Interface edits to a minibinder against a hemerythrin-like protein

The binder covered a largely helical surface, mixing hydrophobic and polar side chains, on a hemerythrin-like domain-containing protein from Oxalobacteraceae. All structures and binding effects here were computed, not observed.

Target: MEQIFPQPNLSLGIIEMDKAHKVLMREIMSLMQVPNFEFVRRLPHLVELLEMDFRIEEQLMESMDYPELRAHREQHAGLLGAMHQALAKAMNGDYQLPRQVLNMLPQWLLWHLVKMDAPFVKALKIAGAKPINHLVFKPEQQSEKHPHHIGHVR

Starting binder, the first incumbent: MIKELKKLLKKIVKEFEKKMDDDDDKSVEDAIKYLRKNLKSFNFSKDDKKEIASFLRKNLKNFRLAKKFGLGFTPDDVIDEFDFLFVNN

Computed backbone of the complex, before any changes:
């Protein structure tokens, strides 16, 4: 039975976030297909991709004083904890739990994207600022303009 | 019809949450049997019923694993995923 994550319907409309999610999902799906030797070798890279993705999200939310930032951080920390436990098991030659965590990851990411990230992106768009790559790399847009519209999101 | 299905799915996930055990694949399959029995009253195609069952089976297995790691996965999250995958997209 095909479980086609994340190809359709996962775009948040933020180019950098959408690009990071595609890279992450591609690596997850690839790791599902590889033998245990390669899985163990590549699993640390998957953890790094997750950490980078979560850090970018948290930094963006922090820059906007997003009220649900703490809930996001807690969910991110929980998943990273599971990934670190999985990595430790895999390095000791126990592949069952790490494979189960990998198989769960697309569903967790979909759930997290839908429940937590999409409302954040919607709130950002309602504030009248188009979330583009330069929010991370071009803070002039934030420092130069008054964000009065962001305060009117009910 | 979709509203009733979501109510059924939520009920199944809630009951599974109360009874789940780390190593009990039987509880997953019992939940699937219950789903199939109750789906007889729904006007879904055979293929749609198979897809709903597959969705639930994967979700229950992942739900158990998520609880093992304290990942905050709830019955409502399963329903929201269903909406995203089958209803709103």
């Amino acid at each position: 039975m095909e479980q086609i994550f994340p190809q359709p319907n996962l775009s948040l409309g933020i180019i950098e976030m959408d690009k990071a999610h595609k890279v992450l999902m591609r690596e997850i799906m690839s790791l599902m297909q590889v033998p245990n030797f390669e899985f163990v070798r590549r699993l640390p890279h998957l953890v790094e991709l997750l950490e980078m993705d979560f850090r970018i999200e948290e930094q963006l939310m922090e820059s906007m004083d997003y009220p649900e930032l703490r809930a996001h951080r807690e969910q991110h920390a929980g998943l990273l904890g599971a990934m670190h436990q999985a990595l430790a098991k895999a390095m000791n030659g126990d592949y069952q739990l790490p494979r189960q965590v990998l198989n769960m990851l697309p569903q967790w990411l979909l759930w997290h994207l839908v429940k937590m990230d999409a409302p954040f992106v919607k709130a950002l768009k309602i504030a009248g600022a188009k979330p583009i790559n330069h929010l991370v790399f071009k803070p002039e847009q934030q420092s130069e303009k008054h964000p009065h519209h962001i305060g009117h999101v009910r | 019809m979709i509203k009733e299905l979501k109510k059924l799915l939520k009920k199944i996930v809630k009951e599974f949450e109360k009874k789940m055990d780390d190593d009990d694949d039987k509880s997953v399959e019992d939940a699937i049997k219950y789903l199939r029995k109750n789906l007889k009253s729904f006007n879904f195609s055979k293929d749609d019923k198979k897809e709903i069952a597959s969705f639930l089976r994967k979700n229950l297995k992942n739900f158990r694993l998520a609880k093992k790691f304290g990942l905050g996965f709830t019955p409502d999250d399963v329903i929201d995923e269903f909406d995203f995958l089958f209803v709103n997209n």

The first step made Glu15Asp + Leu65Asp. Glu15 had no steady contact, while Leu65 lay against target Gln100, Val101 and Met104. Predicted binding was far weaker, with no reliable pose. A charge beside those hydrophobic side chains may have been costly in this setting, though the edits were not separated.

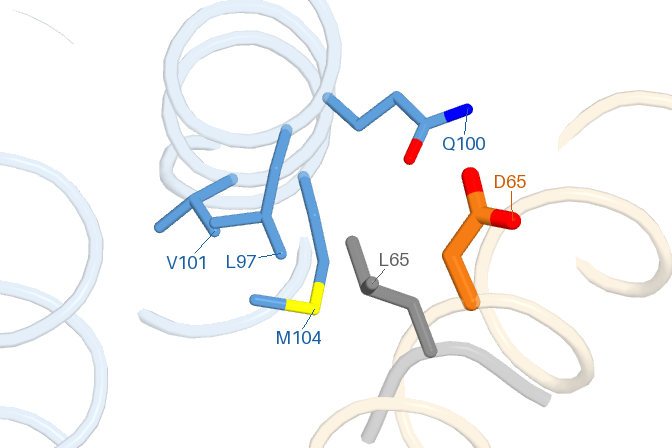
Leu65Asp near target Gln100, Val101 and Met104, with the old side chain gray, the new one orange and target residues blue. In every panel, a dashed line is a polar contact in that particular model; a bond that most other predictions lack is treated as absent in the text.

Next came Asn59Gln + Leu71Arg. Asn59 had hydrogen-bonded to target Gln107, and Leu71 nestled among target Gly78, Leu79, Met104 and Trp108. This binder was predicted to bind far more weakly than the incumbent. It could not be placed reliably, plausibly because arginine brought charge into a greasy site.

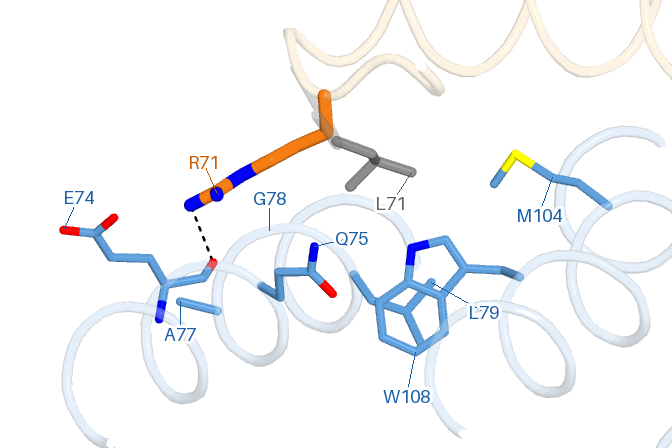
Leu71Arg beside target Gly78, Leu79, Met104 and Trp108.

Asp77Phe + Glu81Met replaced acids that had hydrogen-bonded to target Trp111 and Gln107, respectively. The binder bearing them outperformed the incumbent in prediction and replaced it. Both new residues touched Gln107 and Trp111, Met81 also met target Leu110, and binder Asp80 took over hydrogen bonding to Trp111. The pair probably gained by covering hydrophobic surface.

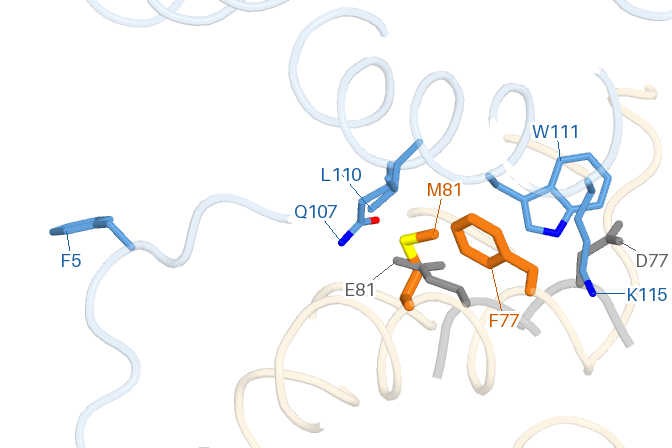
Asp77Phe + Glu81Met with target Gln107, Leu110 and Trp111.

In Asn62Phe + Leu85Met, Asn62 had touched target Met104 and hydrogen-bonded to Gln107, while Leu85 grazed target Pro6 and Pro8. Modelled binding was weaker. Phe62 reached target Trp108, but the pose shifted, and binder Leu65, Leu71 and Phe77 each lost contact with a neighbor, perhaps outweighing the gain.

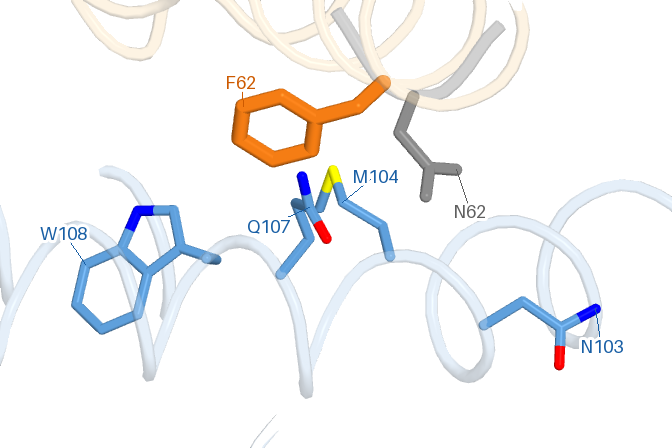
Asn62Phe with target Met104, Gln107 and Trp108.

Gly72Gln + Phe73Tyr altered a binder loop where Gly72 had brushed target Trp111 and Phe73 rested on Trp108 and Trp111. This binder was computed to bind more weakly than the incumbent. Gln72 and Tyr73 hydrogen-bonded to target Gln75 and Gln107, respectively, which apparently did not repay leaving the tryptophans.

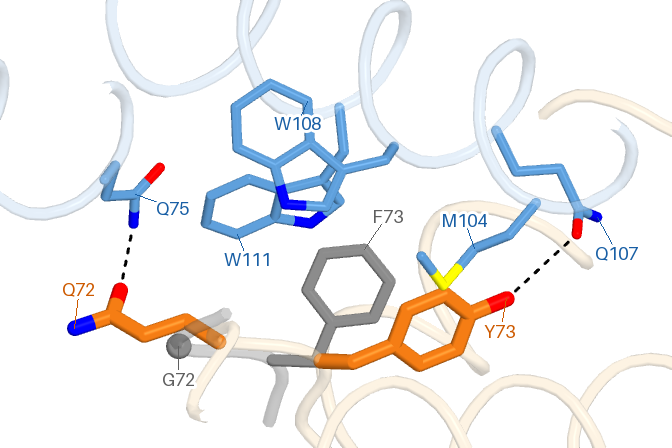
Gly72Gln + Phe73Tyr near target Gln75, Gln107, Trp108 and Trp111.

Asn38Lys + Asn62Phe + Phe82Leu changed the Asn62 contact with target Met104 and Gln107, along with residues lacking steady contacts. The variant underperformed the incumbent in prediction. No dependable pose emerged, so contacts could not explain the loss.

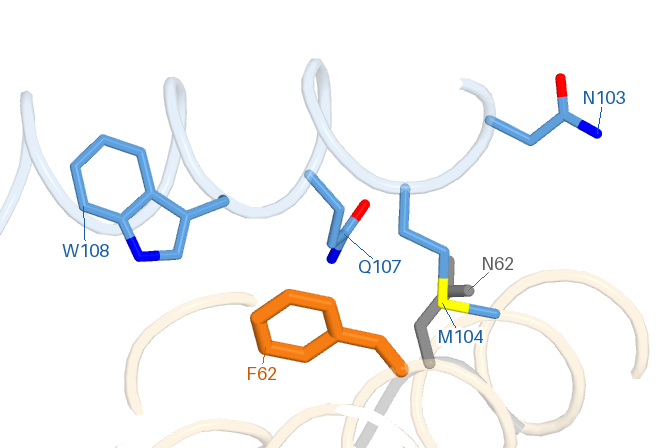
Asn62Phe near target Asn103, Met104, Gln107 and Trp108.

Asp48Glu + Leu65Met + Asp80His followed. Asp48 had no steady partner, Leu65 touched target Gln100, Val101 and Met104, and Asp80 bonded to target Trp111 and formed a salt bridge with Lys115. Predicted binding was weaker. In a shifted pose, Met65 traded target Val101 for Leu97, and His80 touched only target Val114. Losing Asp80's bonds may have mattered, although binder Asp76 picked up Lys115.

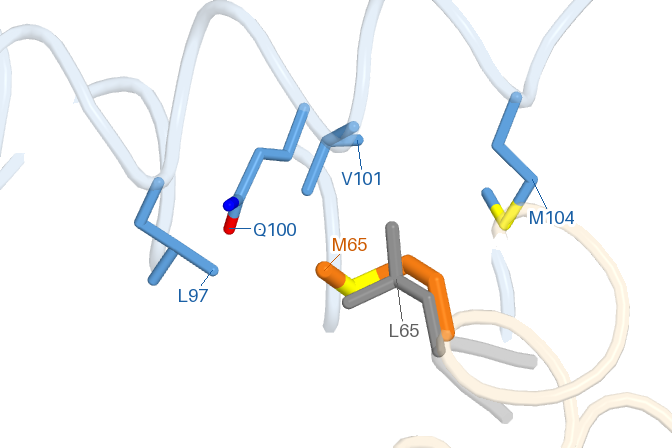
Leu65Met among target Leu97, Gln100, Val101 and Met104.

Before Leu71Phe + Phe84Tyr + Phe86Met, Leu71 sat among target Gly78, Leu79, Met104 and Trp108, Phe84 touched target Pro8, Leu110 and Val114, and Phe86 had no steady contact. This binder was expected to bind more weakly than the incumbent. Phe71 kept its neighbors and added target Ala82, but Tyr84 retained only Val114, suggesting that a hydroxyl suited that nonpolar patch poorly.

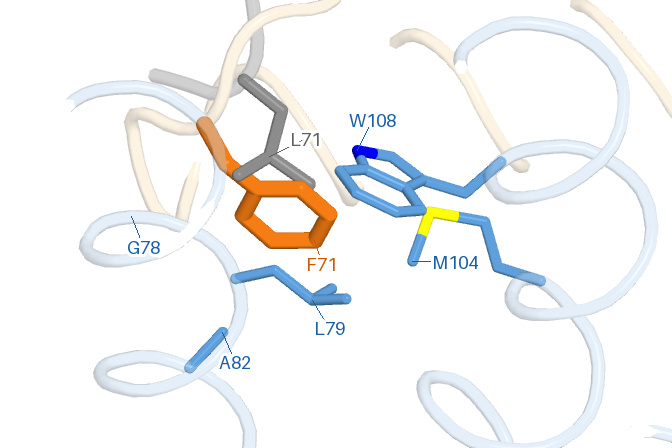
Leu71Phe with target Gly78, Leu79, Ala82, Met104 and Trp108.

Leu65Phe + Phe77Val + Asp80Phe replaced residues touching, in turn, the target's Met104 patch, its Gln107 and Trp111, and its Trp111 and Lys115. The variant fell far below the incumbent in prediction, with no trustworthy pose. Crowding at binder position 65 and the loss of the acid at 80 were both possible causes.

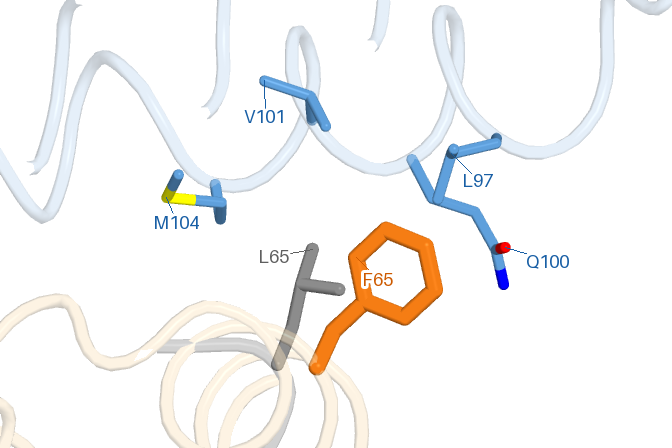
Leu65Phe near target Leu97, Gln100, Val101 and Met104.

Asn62Phe + Leu65Asp + Leu85Met changed neighboring residues that shared target Met104, plus the leucine grazing the target's prolines. Modelled binding was about the same, and the incumbent stayed. The pose shifted, Phe62 reached target Trp108, Asp65 only skimmed Met104, and binder Lys68 hydrogen-bonded to target Gln100. Only Leu65Asp distinguished this from the weaker Asn62Phe + Leu85Met, so aspartate was evidently acceptable here, perhaps because it stayed at the interface's edge.

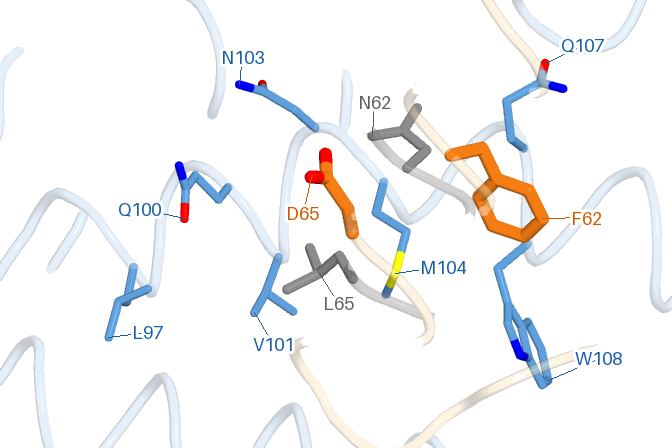
Asn62Phe + Leu65Asp with target Gln100, Met104, Gln107 and Trp108.

In Leu65Ala + Phe77Trp + Phe86Glu, Leu65 had covered target Gln100, Val101 and Met104, Phe77 met target Gln107 and Trp111, and Phe86 had no steady partner. This binder was predicted to bind more weakly than the incumbent. Trp77 found no new neighbors, Ala65 merely brushed Gln100, and binder Leu71 lost target Trp108, so thinner packing was a plausible cause.

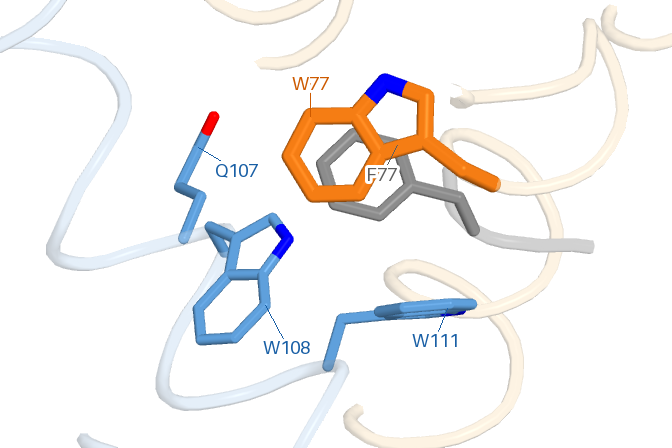
Phe77Trp with target Gln107, Trp108 and Trp111.

Asp48Tyr + Leu65Glu + Thr74Gly changed the leucine against target Val101 and Met104, along with residues lacking steady contacts. The variant underperformed the incumbent by a wide predicted margin and could not be positioned with confidence. Since an acid at binder position 65 had been tolerated once, charge alone was an incomplete explanation.

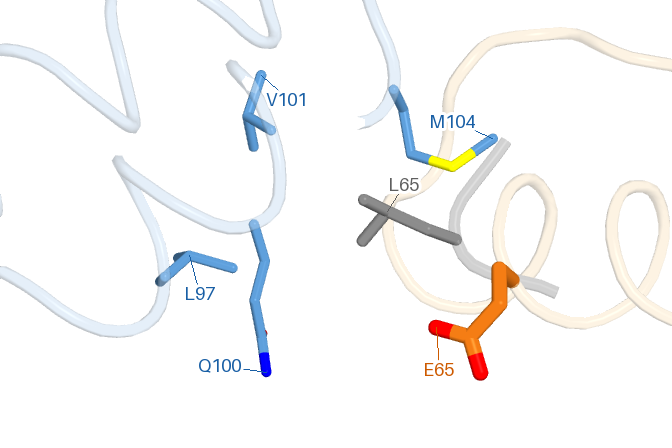
Leu65Glu near target Gln100, Val101 and Met104.

Leu71Arg + Phe77His + Phe84Tyr replaced hydrophobic residues that lay against target Trp108, Trp111 and Val114, respectively. Computed binding was far weaker, without a reliable pose. Arg71 and Tyr84 had each appeared in a losing design, and polarity at their hydrophobic sites was again suspect.

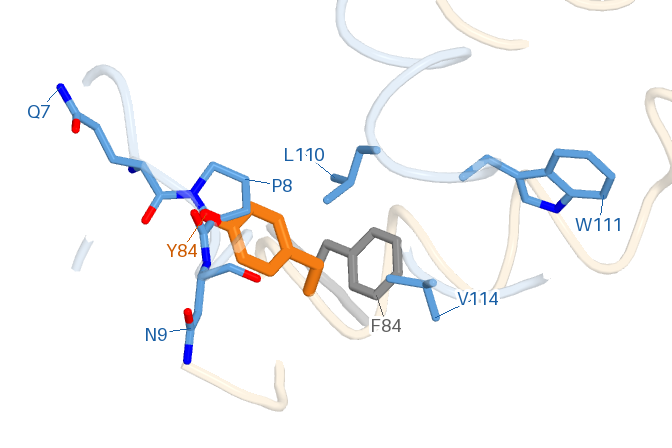
Phe84Tyr, overlaid on the incumbent's pose, near target Pro8, Leu110 and Val114.

Then came Asp48Ser + Asn62Phe + Phe77Asp. Asp48 had no steady contact, Asn62 met target Met104 and Gln107, and Phe77 touched target Gln107 and Trp111. This binder was predicted to bind far more strongly and became the incumbent. In a shifted pose, Ser48 hydrogen-bonded to the backbone of target Ile4, and binder Asn43 paired backbones with target Glu2. Phe62 spanned target Met104, Gln107, Trp108 and Trp111, while the restored Asp77 bonded to Trp111 and formed a salt bridge with Lys115. Phe62 had brought no net gain alongside Phe77, so the combination probably mattered.

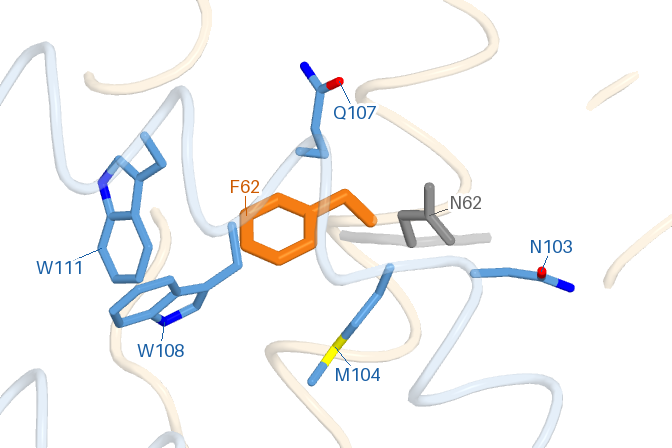
Asn62Phe with target Met104, Gln107, Trp108 and Trp111.

In Phe16Tyr + Leu65Asp, Phe16 had no steady contact and Leu65 touched target Gln100 and Met104. The variant performed like the incumbent in prediction and was not kept. Tyr16 stayed clear of the target, while Asp65 held both neighbors and joined binder Lys68 in hydrogen bonding to Gln100, which may have offset the lost leucine.

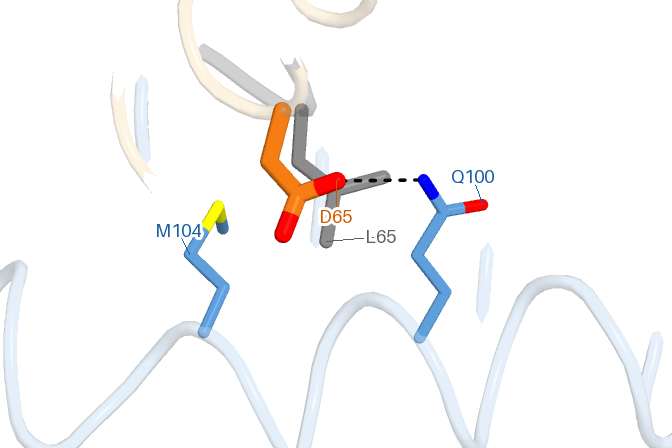
Leu65Asp with target Gln100 and Met104.

The best design carried Asp48Ser + Asn62Phe + Glu81Met, with position 77 back to aspartate. It had a confidently modelled interface and was predicted to bind far better than the start.

Final binder: MIKELKKLLKKIVKEFEKKMDDDDDKSVEDAIKYLRKNLKSFNFSKDSKKEIASFLRKNLKFFRLAKKFGLGFTPDDVIDMFDFLFVNN

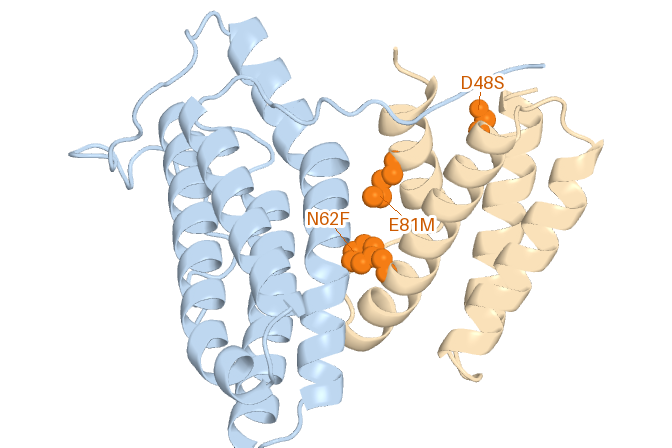
The final complex, with the target pale blue, the binder pale orange and side chains differing from the start as orange spheres.

For this target, the predictions favored hydrophobic cover over Met104, Trp108, Leu110, Trp111 and Val114, supplied by binder Phe62, Leu71, Phe73, Met81 and Phe84. Binder Phe69, never edited, covered target Ala82, Leu97 and Val101. Around that core they favored acids at binder 77 and 80 facing target Lys115, and a small polar residue at 48 beside the target's N-terminal backbone. Phe62 paid off only together with Ser48 and Asp77, and binder position 65 accepted aspartate only in designs carrying Phe62.

The predictions disfavored designs with arginine at binder 71, tyrosine at 73 or 84, or no acid at 80. Every step combined edits, so these preferences were inferred from combinations.